Editing a minibinder against a Plantibacter transglutaminase-like protein

The target was a transglutaminase-like domain-containing protein from Plantibacter.

Target sequence: MQRTLTASLDLRVHDRADLIFSIAVAGGTPLASERLQVRSSDGPCAVTEILGPDDTRLHRVIAEPGRLQVDYEAVVVGQAVPRAVDPLETVTALRPSRYCESDALFSLARSELGYLLEHRRLHEDGTVSGGLQILPWVAAWVGRHLSYVSGSTTVSDSAVSTLAAGQGVCRDFAHLTIAMLRALDIPARYAAVYAPGLVPMDFHAVAEGFVDGAWHVVDATGLAPRQSLVRIATGRDAADVAWLSNHHGNVTVEDMRIDALIDVLPTDDPAQPVVLA

Starting binder: GREERRERKRKELLELVDELKDLVAELSGEDKEEAEEILEEIEEEAIDKALDEGDYDPLITEHFLLSQKFKTNPQYDKVIEVIKKILAVAVSDD

This is the structural model for those sequences.
Amino acid sequence: MQRTLTASLDLRVHDRADLIFSIAVAGGTPLASERLQVRSSDGPCAVTEILGPDDTRLHRVIAEPGRLQVDYEAVVVGQAVPRAVDPLETVTALRPSRYCESDALFSLARSELGYLLEHRRLHEDGTVSGGLQILPWVAAWVGRHLSYVSGSTTVSDSAVSTLAAGQGVCRDFAHLTIAMLRALDIPARYAAVYAPGLVPMDFHAVAEGFVDGAWHVVDATGLAPRQSLVRIATGRDAADVAWLSNHHGNVTVEDMRIDALIDVLPTDDPAQPVVLA
Amino acid sequence: GREERRERKRKELLELVDELKDLVAELSGEDKEEAEEILEEIEEEAIDKALDEGDYDPLITEHFLLSQKFKTNPQYDKVIEVIKKILAVAVSDD
Repeated sequence: MQRTLTASLDLRVHDRADLIFSIAVAGGTPLASERLQVRSSDGPCAVTEILGPDDTRLHRVIAEPGRLQVDYEAVVVGQAVPRAVDPLETVTALRPSRYCESDALFSLARSELGYLLEHRRLHEDGTVSGGLQILPWVAAWVGRHLSYVSGSTTVSDSAVSTLAAGQGVCRDFAHLTIAMLRALDIPARYAAVYAPGLVPMDFHAVAEGFVDGAWHVVDATGLAPRQSLVRIATGRDAADVAWLSNHHGNVTVEDMRIDALIDVLPTDDPAQPVVLA
Repeated sequence: GREERRERKRKELLELVDELKDLVAELSGEDKEEAEEILEEIEEEAIDKALDEGDYDPLITEHFLLSQKFKTNPQYDKVIEVIKKILAVAVSDD
């Protein structure tokens, strides 16, 4: 399985700005090749790599006013090998967050999906058995309650506002999925991904639920096969996973082109578990 | 005893599965054929794994697959209500 991933960003920097990019594939991804270039009208820019939690790689550029072109390219061959999971990751993933108000949705989640939890067991050693088969039910619930409507939401919308509106984009589907999972005591996190097979092509966002010692993909949109996805970054919700943030100066995105190609597009069976390790 | 209770529970589950069979009979084409195969798996294996081995995963998975045959069907909510009863009976204290 070979995936070819590109991101091409054309930016206008209005003031000197501290730019943080999250577009490179996560650490541990089996790379045949990778290249990140940032260029201004004055030539190549210095890029500082910052290692974030959970194998996230950030790239920082202090940009001067003018045009800035960012080009990222990666060829991925095979699947990553699973790594040991830090317990802090799972603790953090049980808590409500800015866009995933699992506390506000606790009663709803238990009323709608709590019947699926009765077979789960917390053991004396702290491990939890059962629940892997719950993940497709949550995805189906979210997919039944939301319509995918491009342009329907803003970055300030949350799981609660999305549920009330009944529509959103991949970010909103992921946030509601995460909030519902956390309300069911399933650790859940937001994952930004490249998504071979997504139409129209863009950055994609999914939930991951922690069951049986692994993070499993939960994508209520059904818009790309889960097996094709390549992780960029993970976090509590979208607040941790912006592909670009700018500080101290204003920036305009003039153009953005994302491509993700796979040699053979897999068939996705929603009942089968998927891990992006 | 416990074996008598388990056998009553098995009978109750099969009666609830009969309600699902009635709903599946209203489907057509490949969805109906696939739903009938799922019901057969529930009756022949998934119930017994839950009752005899305490392994509820096949029962939950097969009912998920069944529910998805109804995802655009007006009877979806009724299918979910029967599935809730089945899962509640299967996990009840025994």

All structures and binding effects here were computed rather than measured, so they could be mistaken.

With His63Phe, Ser67Met, Ile80Tyr and Lys84Trp, the binder's predicted association with the target deteriorated sharply. In the starting design, Ser67 and Ile80 rested against target Trp137, His63 grazed it, and Lys84 lay on target Tyr115. The mutant could not be placed reliably. Four bulkier side chains may have crowded those two rings, and the starting design remained the incumbent.

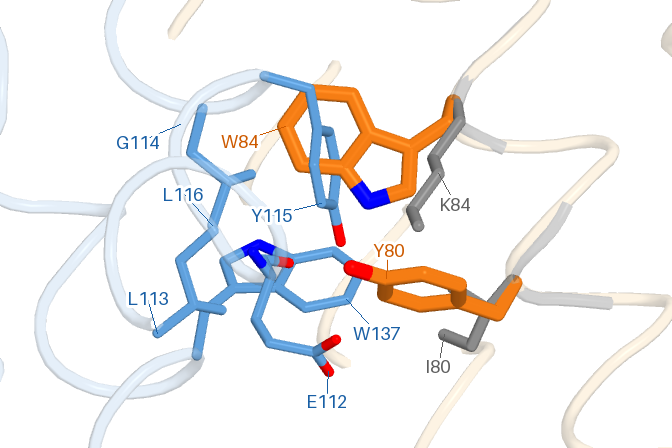
Lys84Trp and Ile80Tyr overlaid on the earlier pose near target Tyr115 and Trp137, with old side chains gray, new ones orange and target residues blue. Here and below, any dashes link polar atoms that lie close in one sampled model; some don't hold up in repeat predictions, and the text doesn't count them.

For Asp57Glu with Gln68Arg, modelled binding went down steeply. Asp57 had sat against target Gln133, while Gln68 only brushed target Ala140. Both replacements were longer and one added a positive charge, but no dependable pose emerged, and those modest contacts did not explain so large a loss.

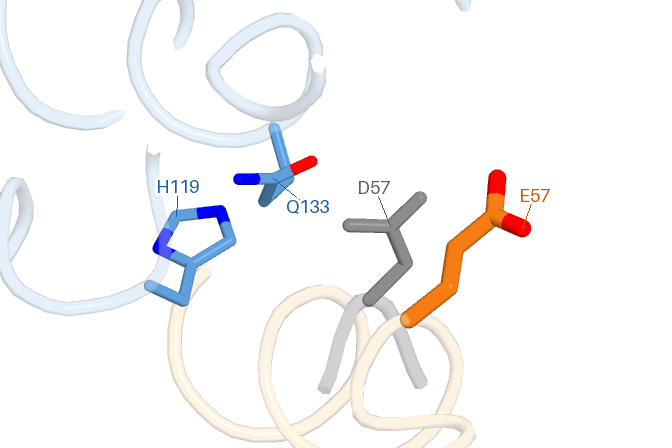
Asp57Glu overlaid on the earlier pose, beside target His119 and Gln133.

Carrying Asp57Tyr and Leu65Val, the mutant was predicted to be a stronger binder than the incumbent. Tyr57 kept the contact with target Gln133 and also reached target Leu132, plausibly because a ring offers a leucine more nonpolar surface than a carboxylate does. The shorter Val65 nearly lost touch with target Ala271, while binder Val91 picked up target His119. Neither edit was tested alone, and both were carried forward.

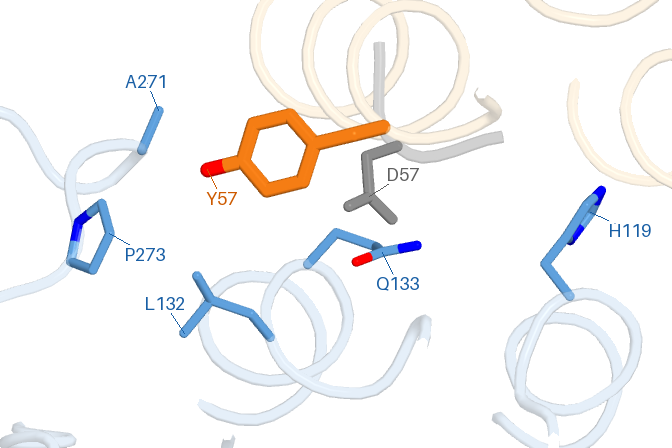
Asp57Tyr with target His119, Leu132 and Gln133.

Computed binding after Lys71Ser and Ala88Gly was much weaker. Lys71 had made a backbone hydrogen bond with target Arg144, and Ala88 had skimmed target Glu118. The mutant had no trustworthy pose to inspect. Glycine tends to destabilize helices, so a loosened fourth helix in the binder was one possible cause.

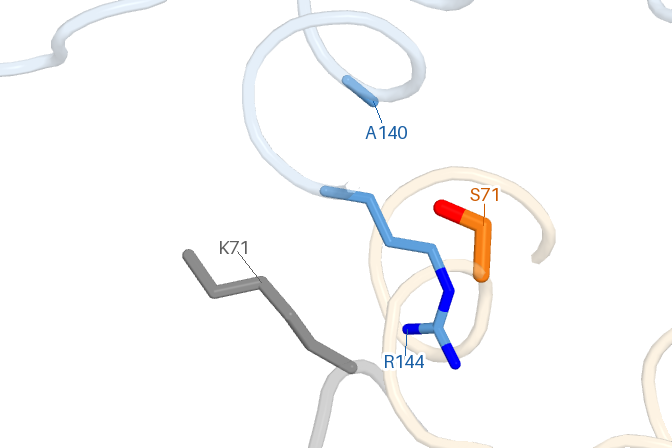
Lys71Ser overlaid on the earlier pose, near target Ala140 and Arg144.

With Ile60Val, Lys71Gln, Ile80Met and Lys84Met, the binder was expected to bind far less avidly. Ile60 had spanned target His119, Gln133 and Trp137, while the other three met target Arg144, Trp137 and Tyr115, respectively. The new contacts were uncertain, but shortening one isoleucine and swapping another for flexible methionine may have spoiled the fit around the tryptophan.

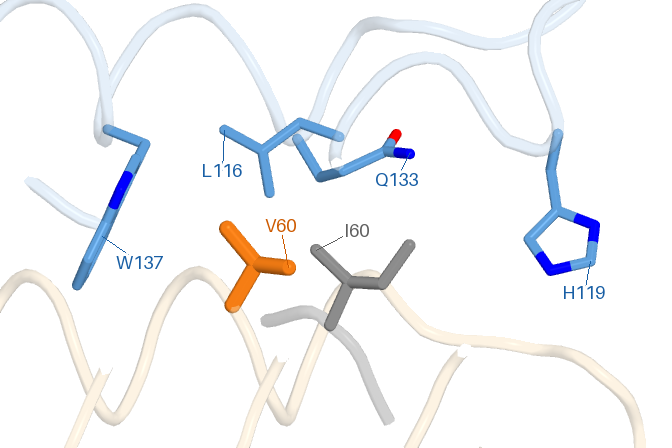
Ile60Val among target His119, Gln133 and Trp137.

With Tyr56Ala, Ile60Leu, Phe64Asp and Ala88Thr, the modelled association deteriorated badly. Phe64 had occupied a largely nonpolar patch formed by target Pro136, Trp137, Ala140, Pro270 and Ala271, and Tyr56 had leaned on target His119. Burying an aspartate in that patch would probably be costly, although four simultaneous edits and no settled pose left the blame unassigned.

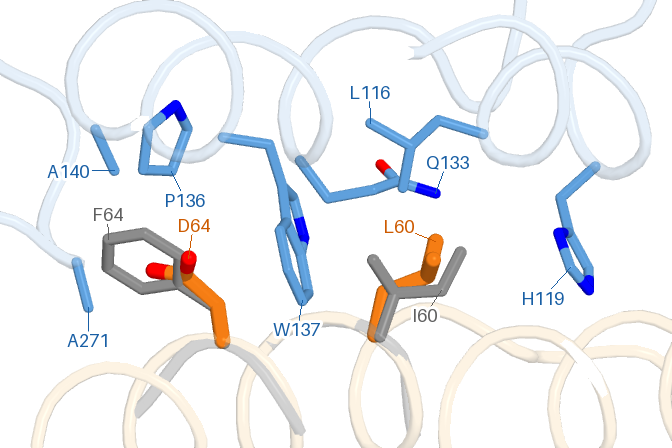
Phe64Asp and Ile60Leu overlaid on the earlier pose, near target Gln133, Pro136 and Trp137.

For Tyr56Phe, Phe64Leu, Tyr76Phe and Asp77Ala, predicted binding dropped a long way. The tyrosines had rested on target His119 and Arg144, respectively, with Asp77 just reaching that arginine. No convincing placement was found. Leucine may have underfilled the space left by Phe64, and removing a hydroxyl and a negative charge may have made the binder less hospitable to the arginine.

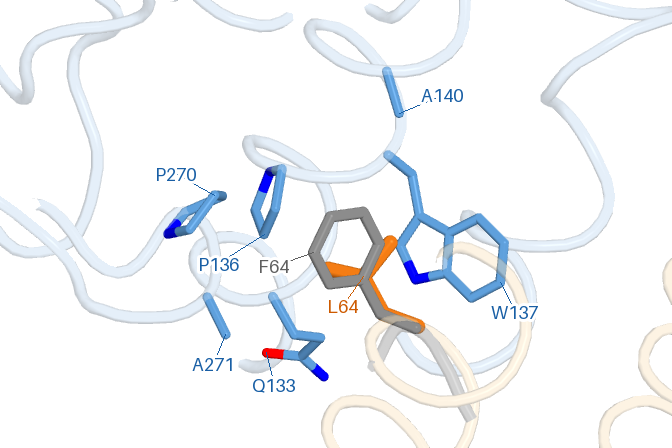
Phe64Leu overlaid on the earlier pose, among target Pro136, Trp137, Pro270 and Ala271.

Carrying Tyr57Asp, Ile60Phe, Phe64Tyr and Val79Leu, the mutant was computed to be a much weaker binder than the incumbent. The pose shifted. Phe60 gained target Leu116 but lost Trp137, Tyr64 no longer reached target Ala140, and Asp57 gave up target Leu132. Binder Val91 also left target His119, while position 79 made no lasting contact before or after. The larger side chains at 60 and 64 may have pushed the binder out of register.

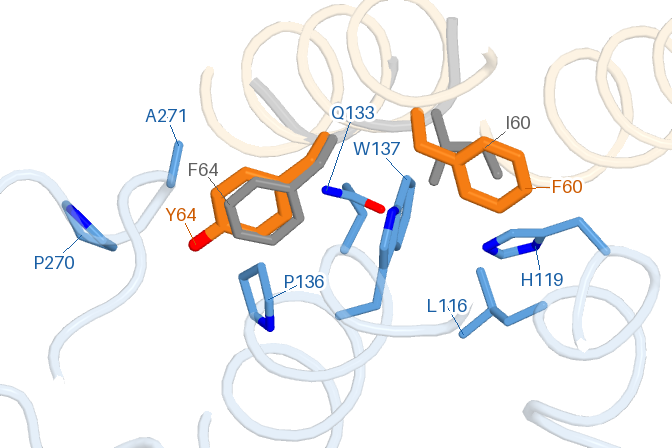
Phe64Tyr and Ile60Phe with target Leu116, Gln133, Pro136 and Trp137.

Predicted binding after Tyr57Leu, Phe64Leu, Lys84Gln and Leu87Met was far weaker. The edits removed the rings lying against target Leu132 and Trp137, and changed both binder residues that covered target Tyr115. The mutant's position was unresolved. Leucine at 64 had again accompanied a large loss, hinting that hydrophobicity alone was insufficient there.

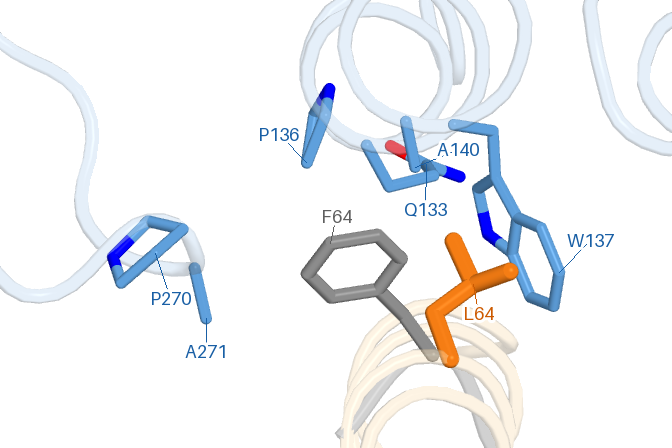
Phe64Leu overlaid on the earlier pose, near target Pro136, Trp137 and Ala140.

With Tyr76Glu and Lys84Val, the binder was modelled as binding much less avidly. Tyr76 had lain against target Arg144, and Lys84 against target Tyr115. Glutamate beside arginine might look attractive, but no reliable pose supported a salt bridge. These sites may have depended on the tyrosine's flat face and the lysine's long aliphatic stem.

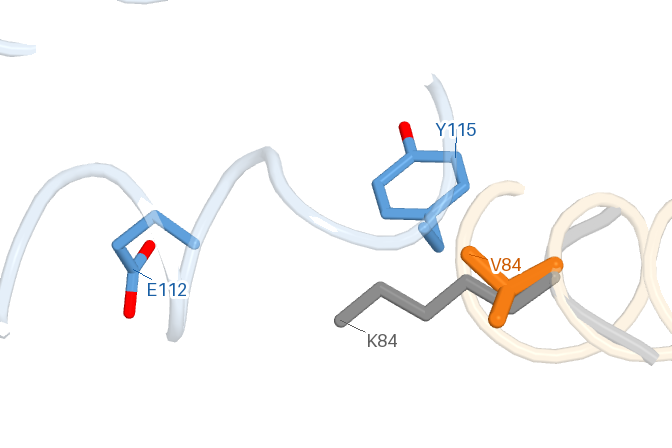
Lys84Val overlaid on the earlier pose, beside target Glu112 and Tyr115.

With His63Ala, Lys84Leu, Leu87Arg and Val91Arg, the computed association worsened greatly. Leu87 had covered target Tyr115 and His119, and Val91 target Glu118 and His119. Long, charged arginines may have disrupted that compact packing despite the nearby glutamate, though the mutant's placement was too uncertain to tell.

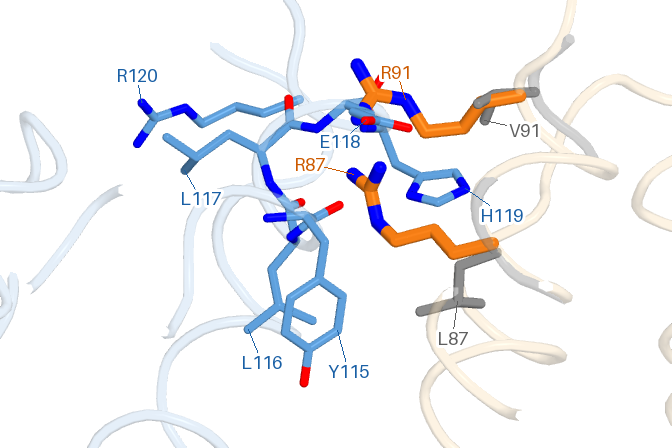
Leu87Arg and Val91Arg overlaid on the earlier pose, near target Tyr115, Glu118 and His119.

For Tyr57Asp with His63Leu, predicted binding went up. The restored Asp57 kept target Gln133 but lost Leu132, Leu63 grazed target Trp137 just as histidine had, and binder Ile80 lost its contact with that tryptophan. The contacts did not explain the gain. Leucine's preference for helices and nonpolar surroundings may have helped, but its effect was not isolated. This mutant became the incumbent.

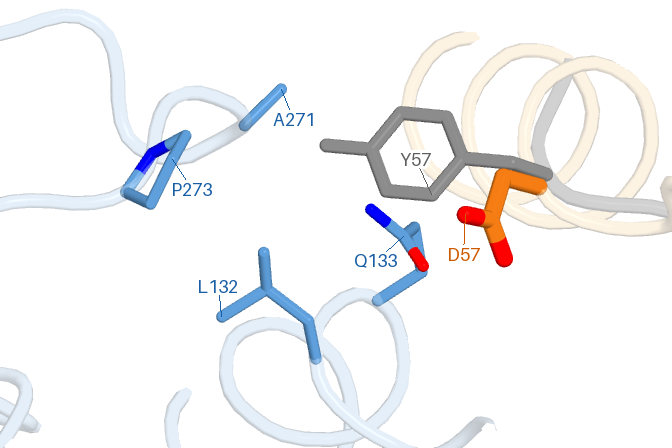
Tyr57Asp beside target Leu132 and Gln133.

Carrying Ile60Phe, Phe64Ser, Lys71Arg and Asp77Glu, the mutant was expected to be a far weaker binder than the incumbent. Ile60 had contacted target His119 and Gln133, Phe64 had filled the patch around target Trp137, and the other two had flanked target Arg144. No credible pose resulted. A small, polar serine probably left the patch uncovered, and phenylalanine at 60 may have added crowding.

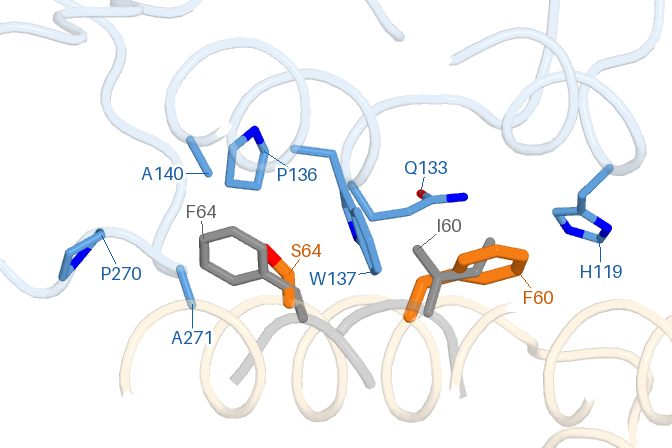
Phe64Ser and Ile60Phe with target His119, Gln133, Trp137 and Pro270.

Modelled binding after Val65Leu and Thr72Asp was about the same. Leu65 restored fuller contact with target Ala271, while binder loop position 72 had no consistent partner either way. A little extra nonpolar contact at 65 apparently mattered little, and the incumbent was kept.

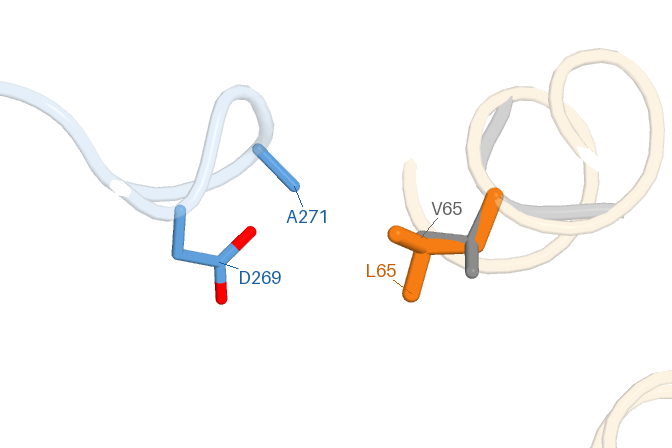
Val65Leu beside target Asp269 and Ala271.

With Arg2Lys, Val65Arg, Lys71Ser and Ile83Gly, the binder was predicted to bind more avidly. Arg65 lay against target Ala271 and formed a salt bridge with target Asp269, which neither valine nor leucine could offer. Ser71 kept the backbone hydrogen bond with target Arg144, suggesting that lysine was dispensable and casting suspicion on Ala88Gly in the earlier pairing. Position 2 stayed off the interface. Gly83 lost target Trp137, but binder Ile80 regained it, Ile60 made a backbone hydrogen bond with it, and Thr61 hydrogen-bonded to target Gln133. Meanwhile, Ile60 let go of target His119, and Phe64 of target Ala140. The salt bridge was a plausible contributor, though no edit could be credited alone. All four were kept.

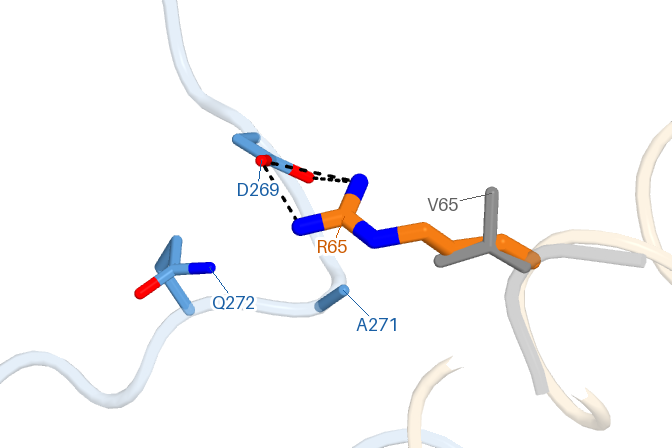
Val65Arg with target Asp269, Ala271 and Gln272.

That mutant was the best overall, with a confidently modelled interface and far better predicted binding than the start. Its net edits were Arg2Lys, His63Leu, Leu65Arg, Lys71Ser and Ile83Gly.

Final binder: GKEERRERKRKELLELVDELKDLVAELSGEDKEEAEEILEEIEEEAIDKALDEGDYDPLITELFRLSQKFSTNPQYDKVIEVGKKILAVAVSDD

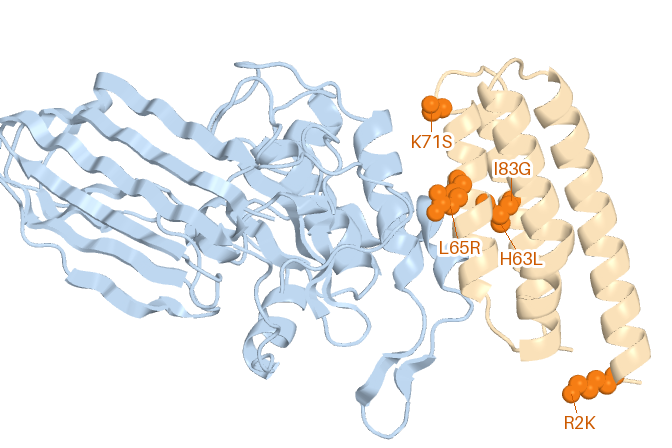
The final complex, with the target pale blue, the binder pale orange and side chains differing from the start as orange spheres.

The predictions favored a binder whose third and fourth helices fitted closely around target Trp137. In the final model, binder Leu63, Phe64, Ser67 and Ile80 surrounded that ring, with Ile60 alongside. Position 64 appeared to want a plain aromatic ring, and position 60 a branched aliphatic side chain shaped like isoleucine. Binder Lys84 and Leu87 supplied aliphatic surface for target Tyr115, Tyr56 and Val91 covered target His119, and Tyr76 offered a ring to target Arg144. Among polar contacts, the favored design had a long, positive side chain at 65 for target Asp269, a hydrogen-bonding residue at 61 for target Gln133, and a backbone bond at 71 that either lysine or serine could support.

Because every mutant combined edits, the cautions were inferences too. The predictions favored keeping binder Ile60, Phe64 and Lys84, since every mutant altering any of them fared far worse. They also favored retaining the tyrosines at 56 and 76, avoiding extra bulk around target Trp137, and keeping charges out of the nonpolar binder positions 64, 87 and 91.